# A minibinder for the lipoyl-binding domain of glycine cleavage system H protein 2

The starting design was a 77-residue minibinder that laid a strand, a long loop and parts of two helices against its target, the lipoyl-binding domain of glycine cleavage system H protein 2 from Aquifex aeolicus. All structures and outcomes here were computed rather than measured, with changes in binding judged by how a structure prediction model scored each variant's interface.

Target sequence: TVTVGVTDIGQARAGKIINIRIKPPGKYVKKGKPVASLESGKWAGPVPADIEGEVVERNEKLFDKPDLINEDPYGEGWIAKLK

Starting binder: GTVHVPPMQFKDLNGNLVPAEDFPFGDDDDDDDKIIAAMVAAVLKASGGKLSKKEIKKLKKSFRKQWKEAQKAIAAQ

Co-folded model of the target and the binder:
Amino acid sequence: TVTVGVTDIGQARAGKIINIRIKPPGKYVKKGKPVASLESGKWAGPVPADIEGEVVERNEKLFDKPDLINEDPYGEGWIAKLK
Amino acid sequence: GTVHVPPMQFKDLNGNLVPAEDFPFGDDDDDDDKIIAAMVAAVLKASGGKLSKKEIKKLKKSFRKQWKEAQKAIAAQ
């Protein structure tokens, strides 16, 4: 099982995240394809999976507190778990 | 294990980032054309529907190039 998140530099360049969409559990993601999409105040864009796998869990806290991605990208700001 | 990736930031013909708009994601196919269409729709909506046919075609081509380059960078690690 691999946890996917955003790089510290990536969250800083994106700005404050105000919304996220994450592929639901059971969805298969090919390497380089989006596992999620992010929205900040000025732009939106995909988050690609650097690995291939099936989504087994997504971080539902981000639907309510998406700026956890900014505050703790390597911890509480995790996005999805793939197997 | 854990991996971290930068989000992909795409730019329109004027060098502006794709604006924050709703776009389809979730149960939809991972088709590159669908992602590109969503980004084109966001730019068109932000412009007030004022992109010409030629500008839309150029924008799609630009997004395909940017998408291909981003995926190539991921593959190269």

The binder's first five residues paired with a target strand through backbone hydrogen bonds to T3, G5 and T7. In the loop, binder P7, Q9, L17 and A20 gathered around target W43, while binder M8 and V18 bonded to the backbone of target P46 and A44. An acidic stretch of the binder ran past target K27 and K33, and the second helix rested near target G32, P34 and P48.

## D28Y

Binder D28, in the acidic stretch, only grazed target K23 and K27. With tyrosine there, the variant ranked about level with the starting design and was not kept. Y28 merely brushed target K23, suggesting that neither side chain contributed much.

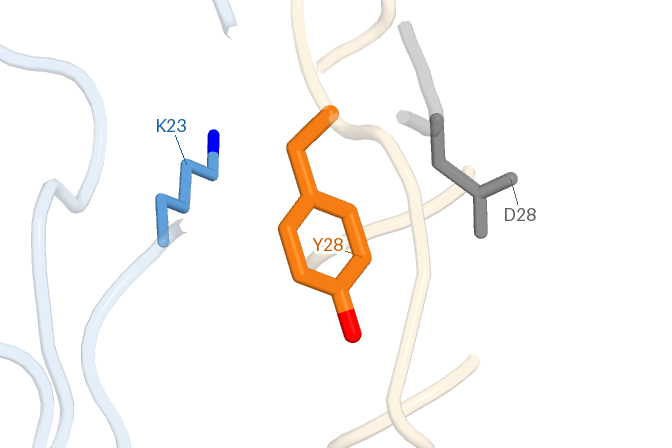
D28Y near target K23, with the old binder laid onto the new pose, the old side chain in gray, the new one in orange and the target residue in blue. The close-ups each come from a single predicted structure, whose polar contacts are dashed; the text counts only contacts that most of the models share.

## G1Y/F23R

Binder G1 made a backbone hydrogen bond to target T3, and F23 in the binder's loop lay against target S37 and A44. The double substitution was inferior by the score and was dropped. The model could not place this variant reliably, so neither its contacts nor the responsible substitution could be identified.

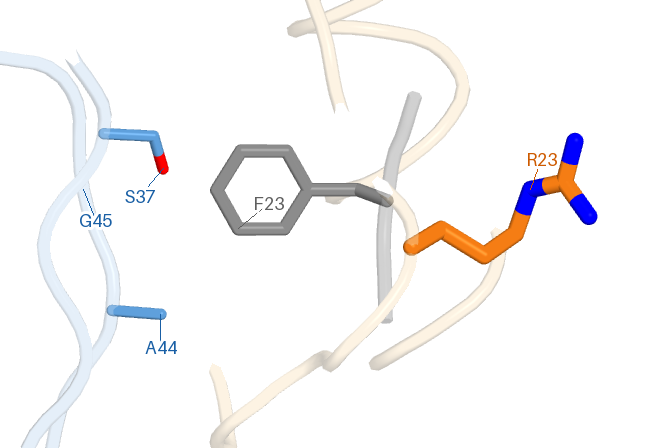
F23R with target S37, A44 and G45.

## V5L

V5, at the end of the binder's strand, bonded to the backbone of target G5 and T7 and touched target P48 and D50. The leucine variant was predicted to bind more weakly, leaving the starting design in place. No dependable pose emerged, though a longer side chain may have crowded the paired strands.

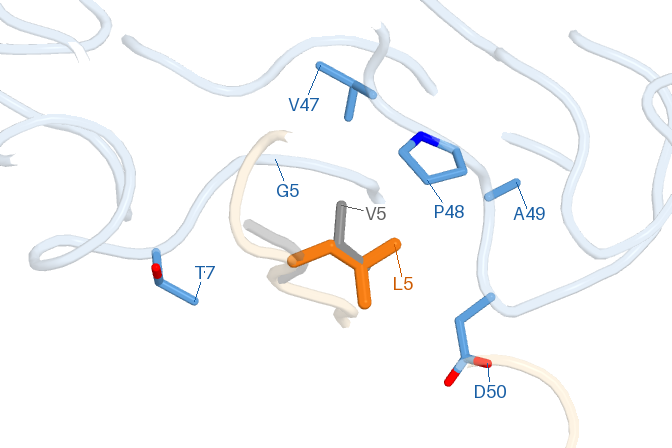
V5L among target G5, T7, P48 and D50.

## F25S

From the binder's loop, F25 spread across target R21, I22, K23, V35, A36 and S37. Serine left the ranking essentially unchanged and was not adopted. S25 kept only a glancing contact with target R21, and binder W67 lost contact with target P46. The ring apparently mattered less than its broad footprint suggested.

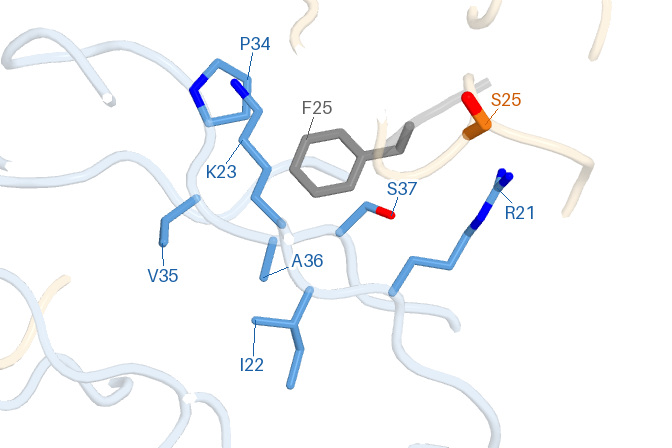
F25S beside target R21, I22, K23 and P34 through S37.

## P19K

Binder P19 sat in the loop, just within reach of target K42, W43 and A44. The lysine variant ranked higher and became the best design so far. K19 lay against target G41, K42 and W43. Elsewhere, binder F23 gained a backbone hydrogen bond to target R21 and binder D27 a salt bridge to target K27, although some packing against target P48 and E39 disappeared. A long, flexible side chain probably reached a surface that proline could not.

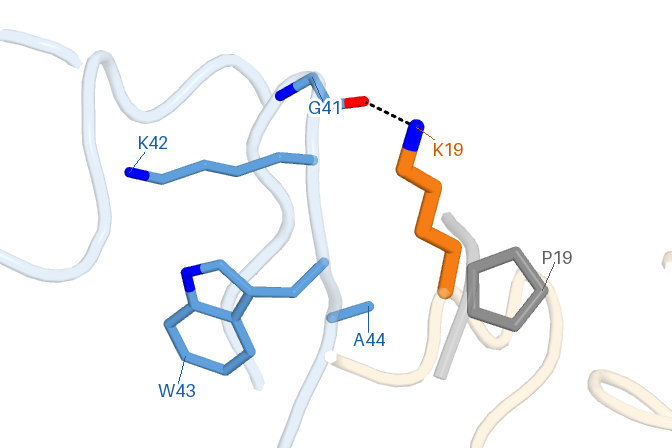
P19K with target G41, K42, W43 and A44.

## D29F

In the binder's acidic stretch, D29 made only faint contact with target K23, K33 and P34. Phenylalanine ranked lower than the best design so far and was rejected. F29 did settle against target K23, P34, V35 and A36, but binder F25 lost its contact with A36. The rings may have competed for one patch, or a negative charge may have suited the nearby lysines better.

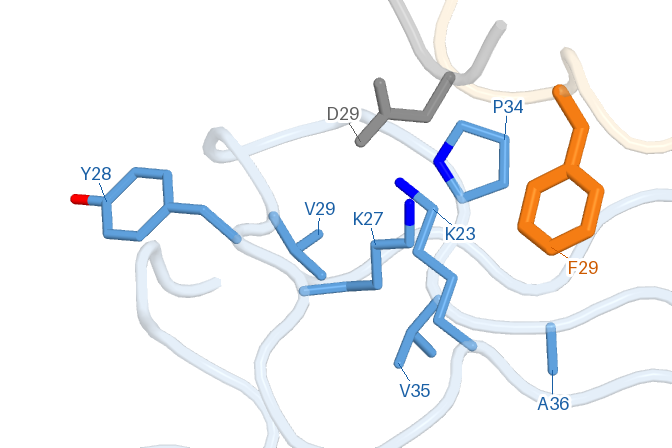
D29F near target K23, P34, V35 and A36.

## A20P

Binder A20, next to the new lysine, scarcely reached target A44. With proline in its place, the design was predicted to bind more tightly, and A20P was carried forward alongside P19K. P20 rested on target A44, and binder K19 gained a hydrogen bond to the backbone of target S40. Proline restricts the backbone and may have held the lysine in a favorable orientation.

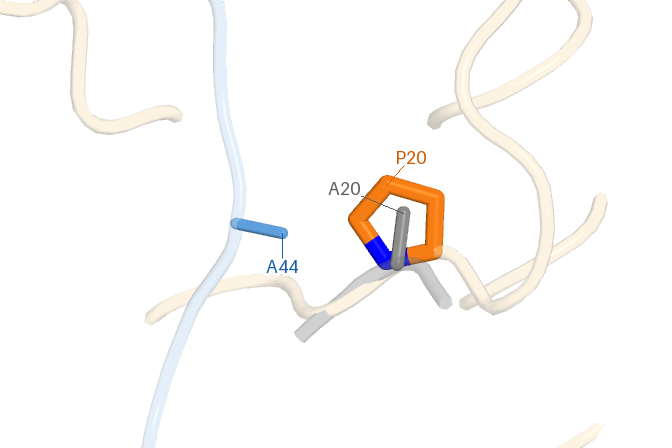
A20P beside target A44.

## Q9V

Q9 in the binder's loop hydrogen-bonded to the backbone of target R13 and leaned on target W43. The valine variant ranked far lower and was discarded. V9 still touched W43, but the hydrogen bond was gone, as was the contact of binder W67 with target P48. Valine has no side-chain donor, which likely accounted for part of the loss.

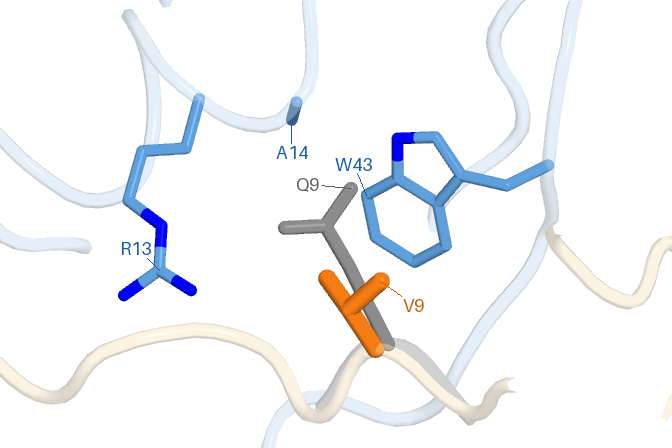
Q9V with target R13, A14 and W43.

## K19P

By now binder K19 lay along target E39, G41, K42 and W43, forming a salt bridge with E39 and hydrogen bonds to the backbone of target S40 and G41. Restoring proline made the design far inferior by the score, so lysine stayed. P19 only skimmed target K42 and A44, and packing shifted elsewhere. Proline could supply none of the lysine's polar bonds, a plausible cause of the decline.

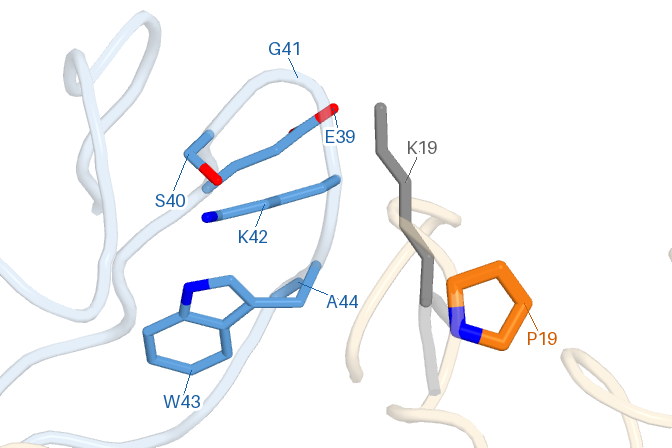
K19P along target residues E39 through A44.

## K19R

Arginine preserved the positive charge with which binder K19 engaged target E39 and the backbone of target S40 and G41. This variant was predicted to bind much more weakly and was not retained. R19 kept the salt bridge and hydrogen bonds but no longer packed against G41, while binder I35 and W67 lost contact with target P34 and P48, respectively. Lysine's compact tip may fit this turn better than a broad guanidinium group, though the contacts hardly explained so large a drop.

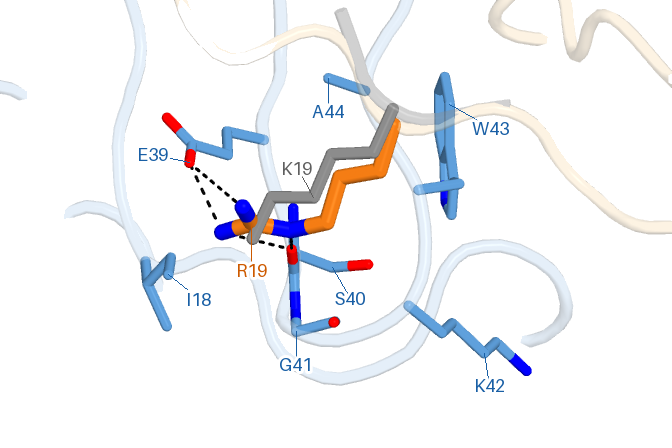
K19R with target E39, S40, G41, K42 and W43.

## K58R/A73E

K58 and A73, both in the binder's second helix, had no persistent contact with the target. Substituting both made no appreciable difference to the score, and the pair was set aside. R58 and E73 did not engage the target either, as expected for positions outside the interface.

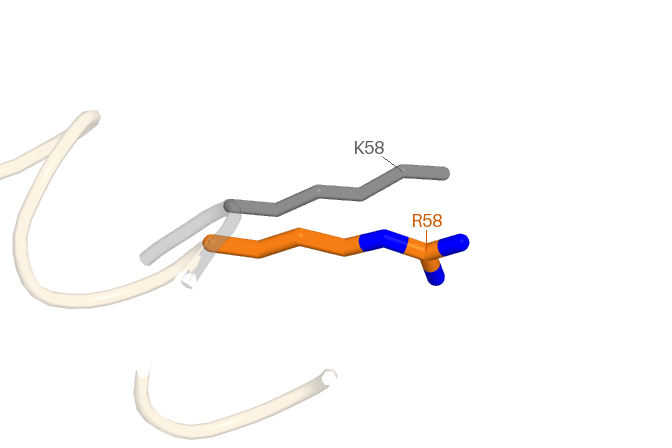
K58R, with no target residue close enough to be drawn.

## Q9V/L17E

Binder Q9 and L17 both touched target W43 from the loop, and Q9 also bonded to the backbone of target R13. The variant ranked far below the best design so far and went no further. V9 again lacked the hydrogen bond, and E17 retained little contact with W43. Because Q9V alone had caused a large drop, any added cost of L17E remained uncertain.

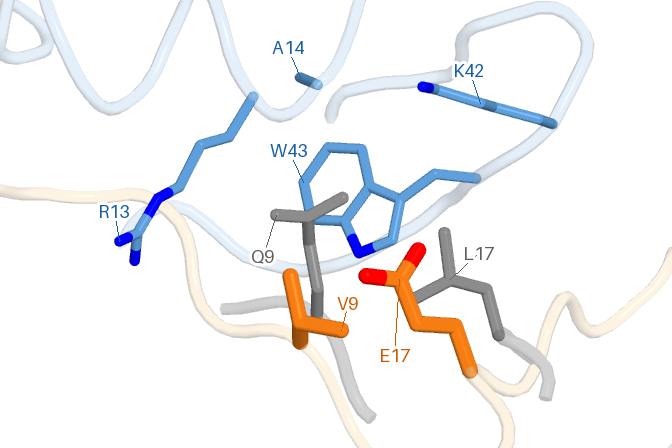
Q9V/L17E near target R13, A14, K42 and W43.

## Q9E

Glutamate replaced binder Q9, which had engaged target W43 and the backbone of target R13, with an acid of nearly the same shape. Predicted binding was much weaker, and glutamine was retained. E9 formed a salt bridge with R13 but lost both original interactions, and several packing contacts elsewhere disappeared. Like valine, charged glutamate cannot donate a side-chain hydrogen bond, which pointed to glutamine's amide as the important feature.

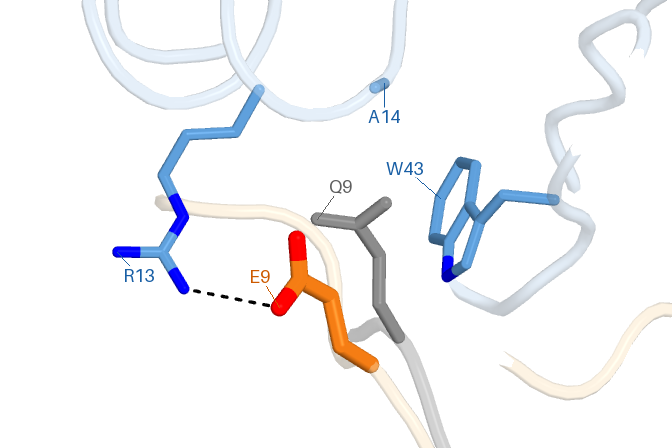
Q9E with target R13, A14 and W43.

## P7L/I74V

P7 in the binder's loop nestled among target V6, G10, L38 and W43, while I74 in its second helix met target P48 and D50. By the score, the pair was far inferior, and it was dropped. Both new residues kept the same partners, but binder M8 exchanged its backbone bond to target P46 for one to W43, and binder L17 lost contact with W43. Leucine may have reshaped the loop, although neither substitution was tested alone.

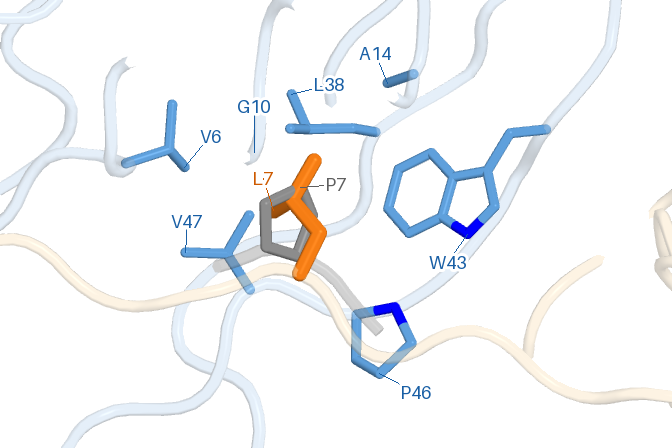
P7L among target V6, G10, L38, W43 and P46.

## L17F/Q71N

Binder L17 lay against target W43, and Q71 in the binder's second helix bonded to the backbone of target G32. The variant ranked about the same as the best design so far, which stayed in place. F17 still touched W43, and N71 kept the hydrogen bond while also packing against G32. Each replacement seemed to preserve its predecessor's role, with packing gains and losses elsewhere perhaps cancelling.

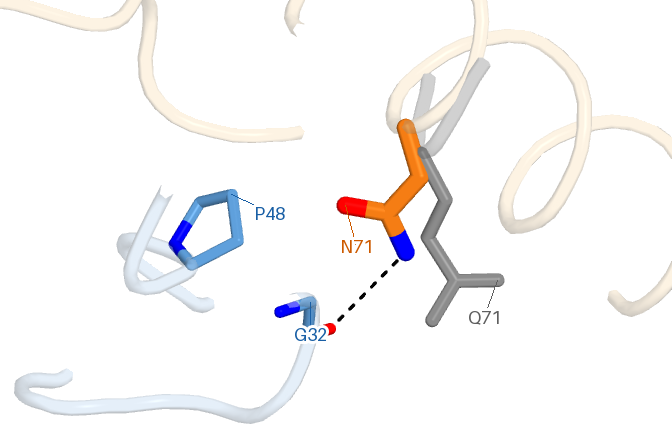
Q71N near target G32 and P48.

## V5A/P6R

Binder V5 paired with target G5 and T7 and touched target D50, while neighboring binder P6 only brushed target T7 and P48. This combination was superior by the score, and both substitutions were carried forward. A5 kept the backbone bonds without touching D50, and binder I74 gained contact with target K31. Binder R6 lay close to target R13, a normally unfavorable pairing of like charges, so the contacts offered no clear explanation. A smaller side chain at position 5 or a freer backbone at position 6 may have eased the fit.

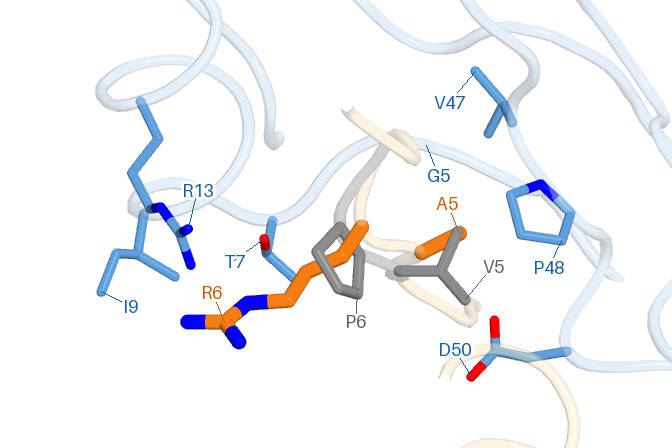
V5A/P6R with target G5, T7, R13, P48 and D50.

## F23I/A70F

Binder F23 made a backbone hydrogen bond to target R21 and rested on target S37, G45 and P46, whereas A70 in the binder's second helix had no lasting target contact. The variant ranked higher, and both substitutions were kept. I23 preserved the hydrogen bond and lay against target A44 and G45, while F70 reached target P48. Binder D22 and D30 gained salt bridges to target R21 and K30, respectively, although the binder's strand lost some packing. Aromatic rings often stack well on proline, but the gain could have come from either substitution or both.

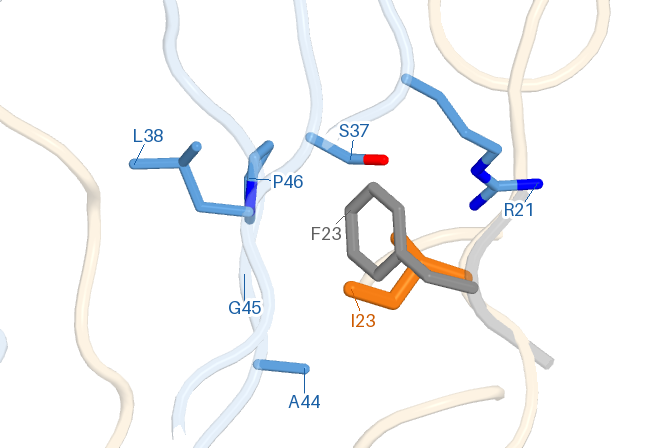
F23I near target R21, S37, A44, G45 and P46.

## The final design

The best design overall carried V5A/P6R/P19K/A20P/F23I/A70F. It ranked far higher than the starting design, and its interface was modelled with confidence.

Final binder: GTVHARPMQFKDLNGNLVKPEDIPFGDDDDDDDKIIAAMVAAVLKASGGKLSKKEIKKLKKSFRKQWKEFQKAIAAQ

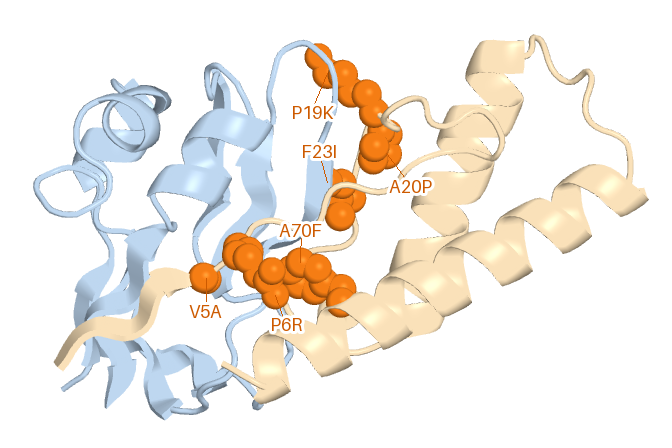
The whole final complex, with the target in pale blue, the binder in pale orange and the side chains that differ from the start as orange spheres.

## What this target wants from a binder

The predictions favored a binder that paired its strand with target T3 through T7 and fitted its loop closely around target E39 through P46. The clearest preferences were glutamine at binder position 9, bonding to the backbone of target R13, and lysine at 19, engaging target E39, S40 and G41. Proline was favored at binder position 20, and position 17 accommodated leucine or, in a paired change, phenylalanine against target W43.

Evidence from paired substitutions was less certain, but supported a small residue at binder position 5 together with arginine at 6, retention of P7 and I74, and isoleucine at 23 together with an aromatic ring at 70. In the best model, acidic binder residues faced target R21, K23, K27, K30 and K33.

The predictions argued against leucine at binder position 5, phenylalanine at 29, the G1Y/F23R pair and even conservative exchanges at 9 and 19. They favored preserving precise hydrogen bonds to the target's backbone over simply adding hydrophobic contact or a salt bridge.